Client: The target is a bacterial protein containing a radical SAM core domain, and this sequence may be just one domain of it: MADQKITISTAGYLPGLERWKNEMPDVNIALSLHSPIKEKRDKLIPINKRYPLEEVLKYVQAIPEGKNRFVTYEYLLIQDFNDSDEDAHLTGKLLEGKNAYVSLIPFNPYPGTEYQRPELKTVENFKAILDSYQIPTLIRATKGDEILAACGQLNSLSVPRQSQL

My starting design is an 87-residue minibinder: QNFFFLLYLFDGKTLVMHVKRTTDDGYIINVGFFYDDEKDELTIPILVENPETGKPKAVILDIPADAEDDQIFDVVERSVQNLIDEQ

The predicted pose of the binder on its target:
Amino acid sequence: MADQKITISTAGYLPGLERWKNEMPDVNIALSLHSPIKEKRDKLIPINKRYPLEEVLKYVQAIPEGKNRFVTYEYLLIQDFNDSDEDAHLTGKLLEGKNAYVSLIPFNPYPGTEYQRPELKTVENFKAILDSYQIPTLIRATKGDEILAACGQLNSLSVPRQSQL
Amino acid sequence: QNFFFLLYLFDGKTLVMHVKRTTDDGYIINVGFFYDDEKDELTIPILVENPETGKPKAVILDIPADAEDDQIFDVVERSVQNLIDEQ
Repeated sequence: MADQKITISTAGYLPGLERWKNEMPDVNIALSLHSPIKEKRDKLIPINKRYPLEEVLKYVQAIPEGKNRFVTYEYLLIQDFNDSDEDAHLTGKLLEGKNAYVSLIPFNPYPGTEYQRPELKTVENFKAILDSYQIPTLIRATKGDEILAACGQLNSLSVPRQSQL
Repeated sequence: QNFFFLLYLFDGKTLVMHVKRTTDDGYIINVGFFYDDEKDELTIPILVENPETGKPKAVILDIPADAEDDQIFDVVERSVQNLIDEQ
């Protein structure tokens, strides 16, 4: 059996990225960025403490440049947390010239959360700032993820669980 | 503070990597890596399906995160192949 298409979405699990580095021209990569600021990113992505964003970016951005080769950076916009003009400018400076494509995802509140969705005007302004850094930026609705669907299937299946290593 | 709204949670662990693979013969393989930074553990659900040949098959692996990287991926790959062979 041969794998023909490989898609990786990661918050910065470096061992997994290293596993696929020799195949990176054939691999689609999305990185969960969510903030260029360490203190904010640590709160959203705990693995940032183990594999800091700076190290992850060195790895992801070492991919050879191609005419249509981009790394997609996912950015969850949370009202009054990471949606300021300063946050947008820092993100733009981080990604400018890096063959970056940004996916902006406005937060959708769930019961029990203290966080809120930014106003549409704020989201559009954030995009406009990133556009000024020549970073192609798309606003997305919250997506139903294939892994979320797969997790639902796992709950309905009597799945064996194995301790390894 | 609960920041789990961005992260897909499984077994109280956060998703740190998702690898999706599709094969020429129609298998769709989803591997999630869920990390517990307090216990330094990985939980790795693996789901293999082929809509044309049968029902989805899955296994959940629990692995110490400090195991050797190539051993972790060898176990994952063997588990994927075993699930394919069960189809």

Where does it sit?

Consultant: Its first strand pairs with a strand near the target's N terminus, its fourth strand pairs with the C-terminal tail, and its helix reaches both regions. All structures and outcomes here are computed, reflecting how a prediction rates each variant's interface, and none is measured.

Client: What happens with glutamate in place of Met17, on the binder's first strand?

Consultant: The modelled interface improves, and this candidate becomes the baseline. Methionine lies against the target's Ile8, Thr10, Tyr13, Gly16 and Leu17, while glutamate keeps only Ile8, Tyr13 and Gly16. Nearby, binder Arg21 gains contact with target Trp20. Glutamate's reduced packing does not itself explain the gain.

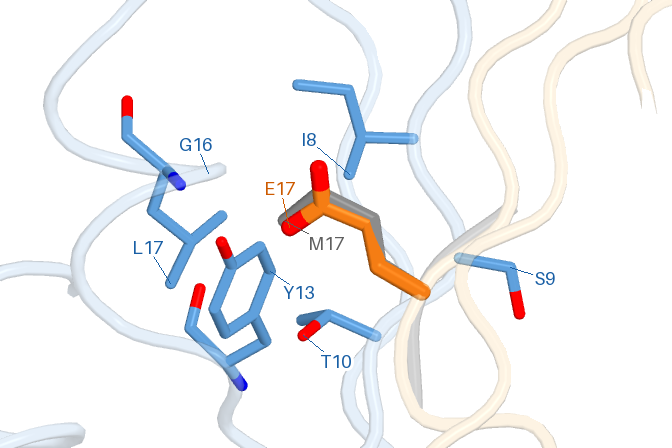
Glutamate (orange) in place of Met17 (gray), with target residues including Ile8, Tyr13 and Gly16 in blue. Dashes in these pictures mark polar contacts in a single prediction; some don't hold up in repeat predictions, and the text doesn't count them.

Client: How about histidine in place of Leu42 on the third strand, with glutamine in place of Asp66 in a loop?

Consultant: The modelled interface deteriorates sharply. Position 42 only grazes target Tyr13 either way, and position 66 loses a marginal contact with target Arg50. Binder Arg21 and Ala67 also part from target Trp20 and Leu165, respectively. The small local changes hardly explain the drop, and neither substitution can be singled out.

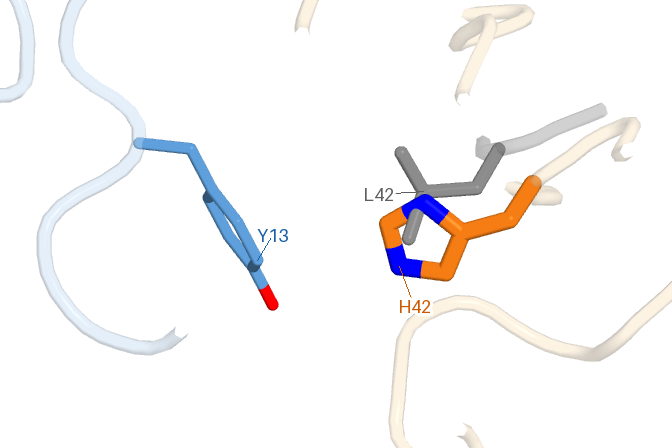
Histidine in place of Leu42, beside target Tyr13.

Client: And tryptophan in place of both Phe33, on the second strand, and Phe73, in the helix?

Consultant: That pair makes the modelled interface deteriorate badly. Position 33 still meets target Tyr13. Position 73 gives up the target's Tyr13, Pro15 and Gly16, keeping Arg19 and reaching Trp20, which binder Arg21 no longer touches. The larger ring may fit poorly there, though either substitution could contribute.

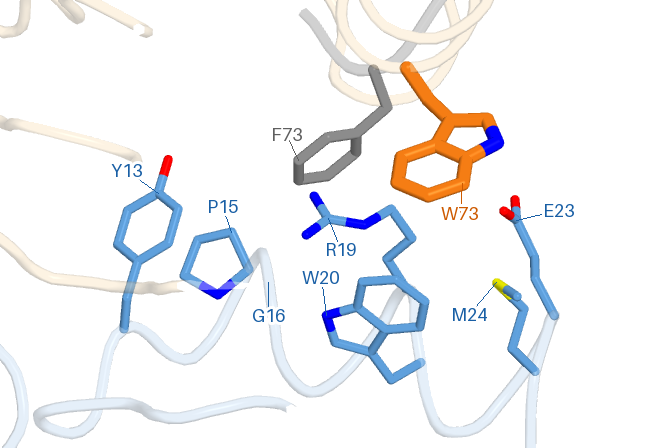
Tryptophan in place of Phe73, with target Tyr13, Pro15, Gly16, Arg19 and Trp20.

Client: What does tyrosine in place of Leu47 do on the third strand?

Consultant: The modelled interface is about the same, so the baseline stays. Leucine touches target Ala150 and Gln153, whereas tyrosine leaves Ala150 and hydrogen-bonds to Gln153. The new bond may simply offset the lost packing.

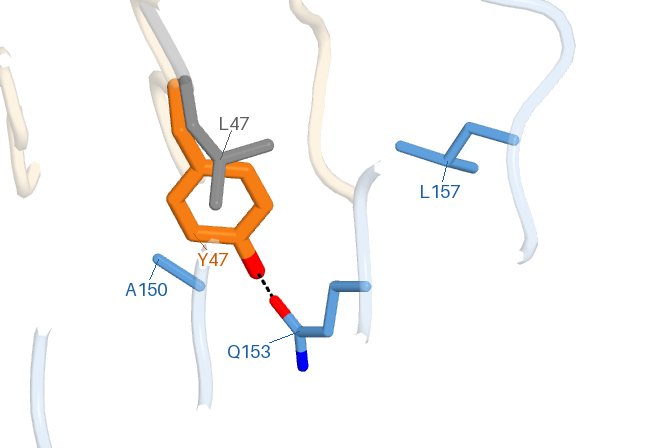
Tyrosine in place of Leu47, near target Ala150, Gln153 and Leu157.

Client: Suppose methionine returns in place of Glu17, with lysine in place of Arg78 in the helix?

Consultant: The modelled interface deteriorates. Methionine recovers target Thr10 and Leu17, while binder Glu77 loses its packing against target Arg19. Position 78 has no consistent target contact in either form, which casts suspicion on methionine without isolating it.

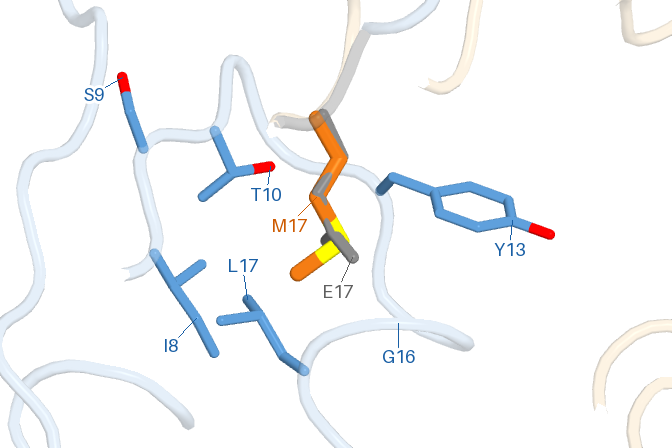
Methionine in place of Glu17, among target Ile8, Thr10, Tyr13, Gly16 and Leu17.

Client: What of glutamine in place of Asn2 in the opening loop, plus serine in place of Phe73?

Consultant: Here the modelled interface deteriorates steeply, and the binder shifts position. Serine barely reaches target Arg19, where phenylalanine also covers Tyr13, Pro15 and Gly16. Position 2 loses only a faint contact with target Asn108, so the missing ring is the likelier cause.

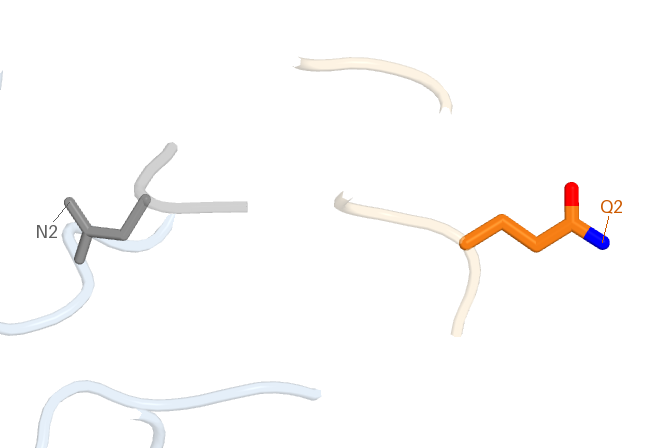
Glutamine in place of Asn2, with the old binder overlaid on the new pose and no target residue near enough to draw.

Client: Does alanine in place of Val75, in the helix, matter?

Consultant: It leaves the modelled interface essentially unchanged and is not kept. Valine rests against target Gln164 and Leu165, while alanine just brushes Gln164. This bit of packing at the tail's tip appears dispensable.

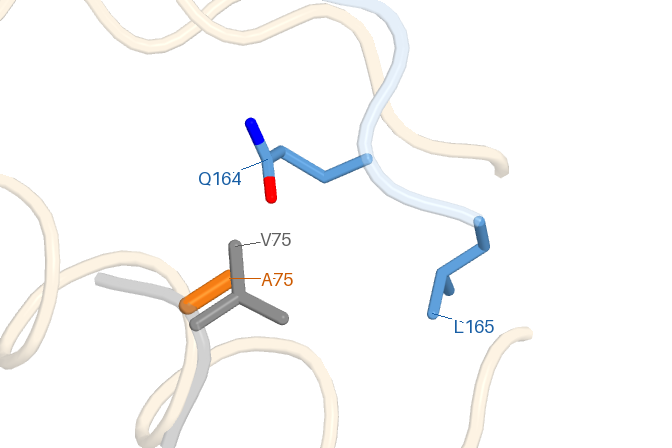
Alanine in place of Val75, beside target Gln164 and Leu165.

Client: And methionine in place of Leu61, on the fourth strand?

Consultant: The modelled interface holds level, so leucine stays. Methionine turns a glancing contact with target Gln164 into real packing, but binder Asp62 and Ala67 lose packing against target Arg161 and Leu165, perhaps cancelling the benefit.

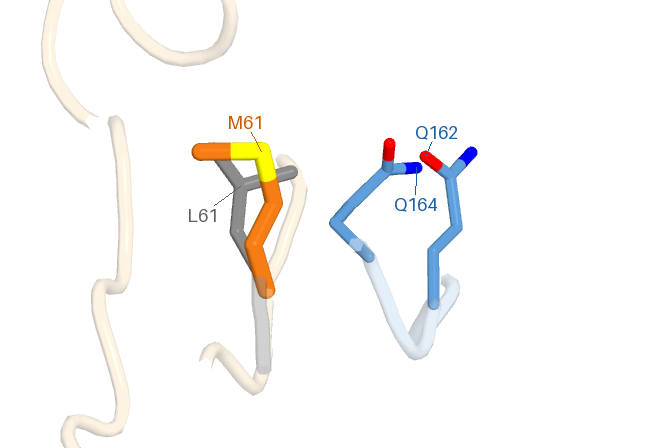
Methionine in place of Leu61, near target Gln162 and Gln164.

Client: On the first strand, what about lysine in place of Val19 and glutamate in place of Lys20?

Consultant: The modelled interface deteriorates greatly. Position 19 keeps target Trp20 but loses Ile8. Position 20 keeps its backbone hydrogen bond to target Thr7 but loses the salt bridge to Glu146. A charge in a hydrophobic patch and a reversed charge near an acid are both plausible causes.

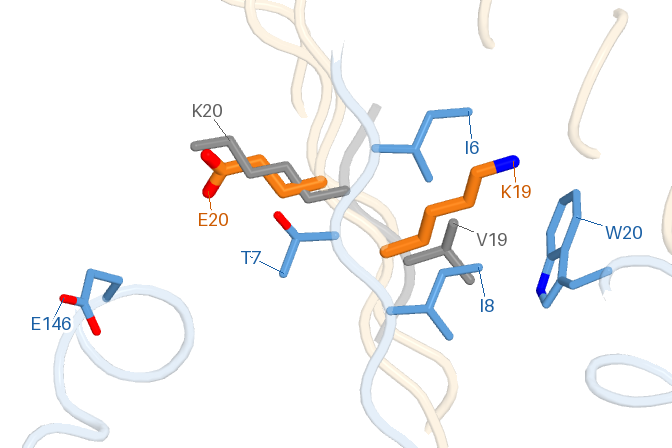
Lysine in place of Val19 and glutamate in place of Lys20, with target Thr7, Ile8, Trp20 and Glu146.

Client: What follows from glutamate in place of Phe3, in the opening loop, and arginine in place of Glu17?

Consultant: The modelled interface deteriorates so far that the binder cannot be placed reliably. In the baseline, Phe3 touches target Phe107, and Glu17 sits against target Ile8, Tyr13 and Gly16. Removing the ring or reversing the charge could be responsible, but there are no dependable new contacts to judge by.

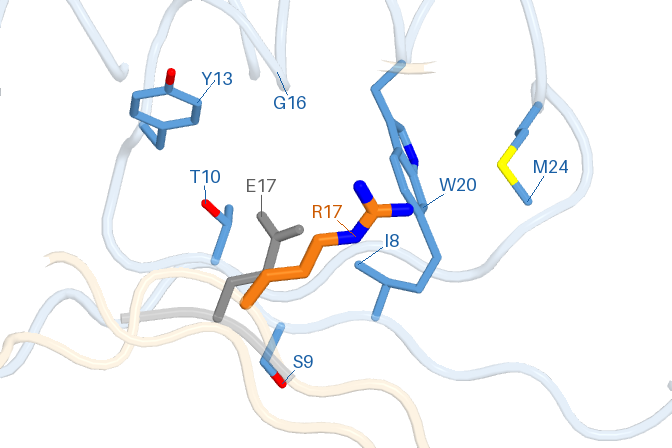
Arginine in place of Glu17, with target Ile8, Tyr13, Gly16 and Trp20.

Client: How does lysine in place of Arg21, on the first strand, fare?

Consultant: Although the charge is conserved, the modelled interface deteriorates sharply. Both residues hydrogen-bond to target Gln4 and touch Ile6, but only arginine lies against Trp20. Its flat guanidinium group probably suits that aromatic ring, despite the like charge of target Arg19 nearby.

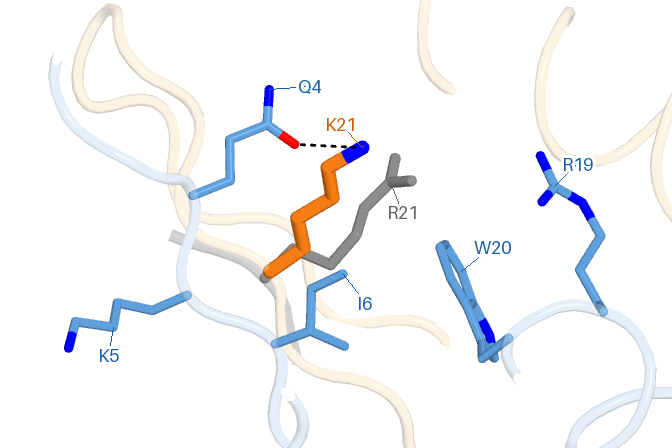
Lysine in place of Arg21, among target Gln4, Ile6, Arg19 and Trp20.

Client: And lysine in place of Tyr35, on the second strand?

Consultant: The modelled interface deteriorates severely, leaving no trustworthy placement. Tyrosine leans on target Ile47 and hydrogen-bonds to Arg50. Lysine removes the ring and would bring positive charge toward that arginine, which may explain the result.

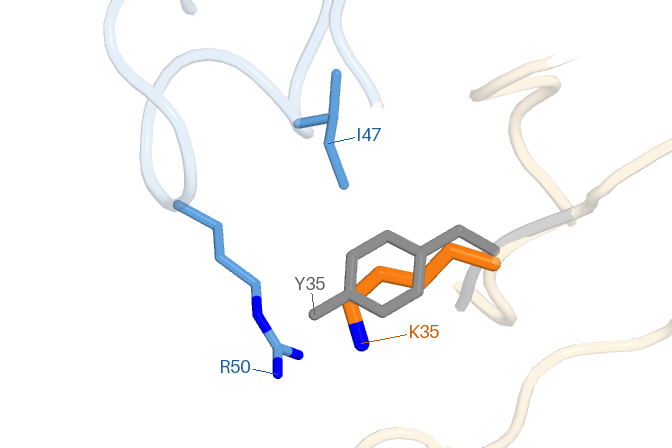
Lysine in place of Tyr35, overlaid on the earlier design's pose beside target Ile47 and Arg50.

Client: What about isoleucine in place of Val16 on the first strand, with glutamine in place of Glu49 on the third?

Consultant: The modelled interface improves, and both substitutions join the baseline. Like valine, isoleucine makes backbone hydrogen bonds to target Thr10 and Ala11 and nestles against Tyr13 and Ile47. Position 49 still only skims target Gln153. The extra carbon may fill space better, but the contacts do not show which substitution helps.

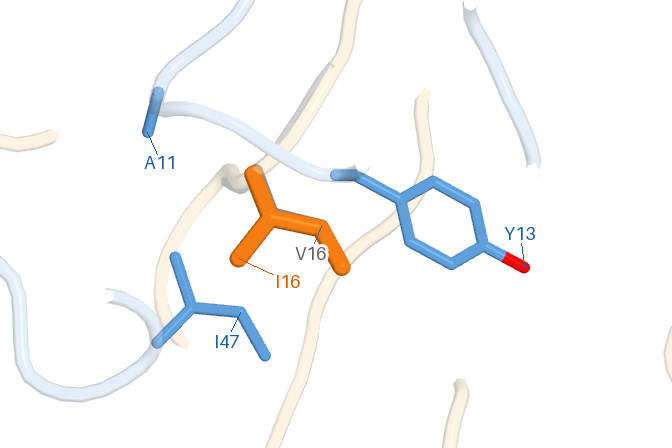
Isoleucine in place of Val16, with target Ala11, Tyr13 and Ile47.

Client: On this baseline, what does methionine in place of Glu17 do alone?

Consultant: It makes the modelled interface deteriorate greatly. Methionine again adds target Thr10 and Leu17, while binder Arg21 loses its hydrogen bond to target Gln4. This candidate isolates the preference for glutamate despite methionine's broader packing. Negative charge may suit the neighborhood of target Arg19, although Glu17 shows no salt bridge.

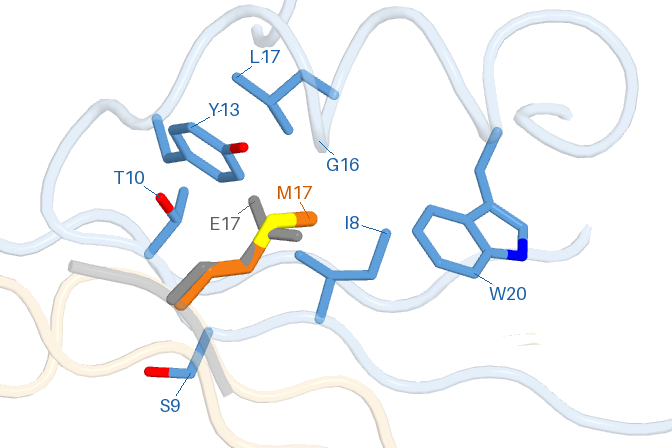
Methionine in place of Glu17, near target Ile8, Thr10, Tyr13, Leu17 and Trp20.

Client: How about threonine in place of Asn2, with alanine in place of Ser79 in the helix?

Consultant: There is no appreciable change in the modelled interface, and the baseline stands. That fits, since neither position steadily touches the target before or after.

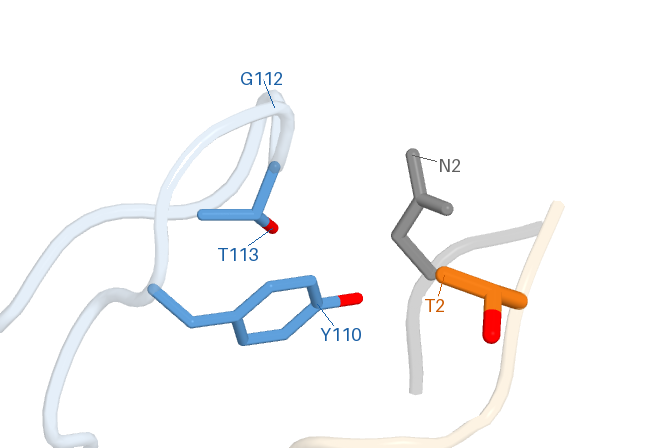
Threonine in place of Asn2, with target Tyr110, Gly112 and Thr113.

Client: What happens with glutamine in place of Phe33?

Consultant: The modelled interface deteriorates. Glutamine still touches target Tyr13, but a polar amide is probably a poorer partner for that ring. Binder Glu17 also loses target Ile8, and binder Arg21 and Asp24 lose hydrogen bonds to target Gln4 and Asp3.

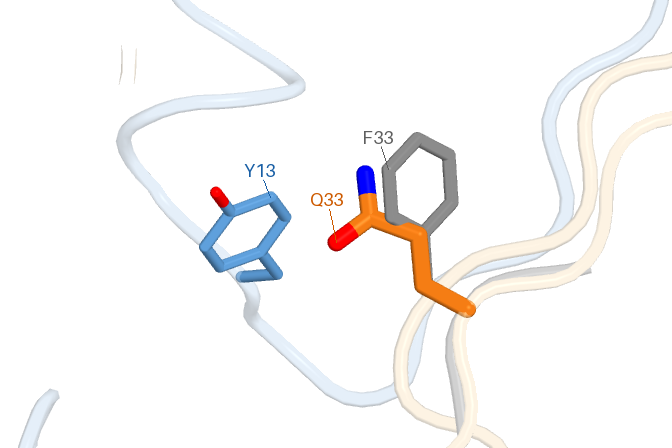
Glutamine in place of Phe33, beside target Tyr13.

Client: And threonine in place of Asn2 with phenylalanine in place of Leu7, both in the opening loop?

Consultant: The modelled interface stays much the same, and neither is kept. Position 2 still lacks a steady contact, and position 7 meets target Leu44 with either side chain, so the ring seems to add little.

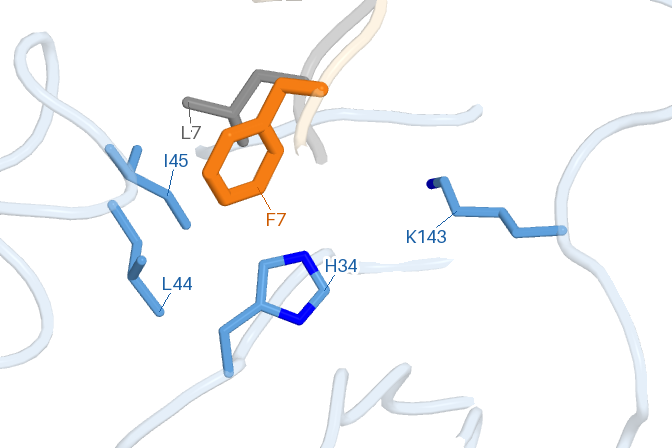
Phenylalanine in place of Leu7, near target His34, Leu44, Ile45 and Lys143.

Client: Which design is best overall?

Consultant: The one with glutamate in place of Met17, isoleucine in place of Val16 and glutamine in place of Glu49. Its modelled interface improves greatly on the start and is predicted with confidence: QNFFFLLYLFDGKTLIEHVKRTTDDGYIINVGFFYDDEKDELTIPILVQNPETGKPKAVILDIPADAEDDQIFDVVERSVQNLIDEQ

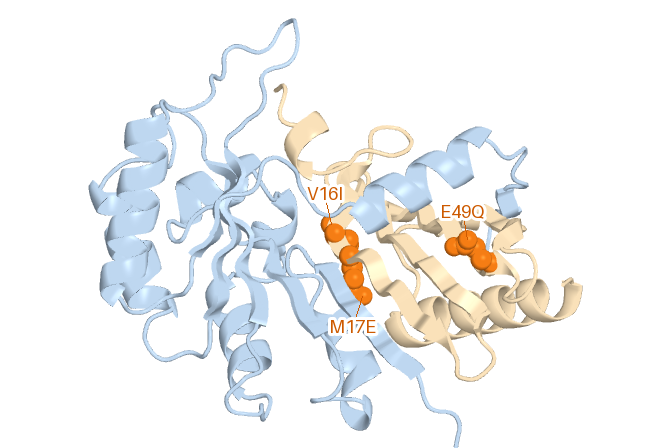
The whole final complex, with the target pale blue, the binder pale orange and side chains that differ from the start as orange spheres.

Client: So what does this target want from a binder?

Consultant: The predictions favor backbone pairing with both ends of the target, with particular side chains along the binder's first strand. Glutamate is preferred to methionine at 17, and arginine to lysine at 21, against target Trp20. Paired substitutions suggest, less firmly, a branched hydrophobic residue at 16 and 19, and lysine at 20 for target Glu146.

They also favor three binder rings: Phe33 against target Tyr13, Tyr35 against target Ile47, and probably Phe73 over target Pro15 and Gly16. Binder positions 2, 7, 47, 61, 75 and 79 tolerate the substitutions that leave the interface level, but offer no evident gain.

They argue against trading those rings for polar residues and, more tentatively, against enlarging them or reversing the charges at 17 and 20. Avoid assuming that added contacts will help, or that a substitution is safe because it keeps the charge.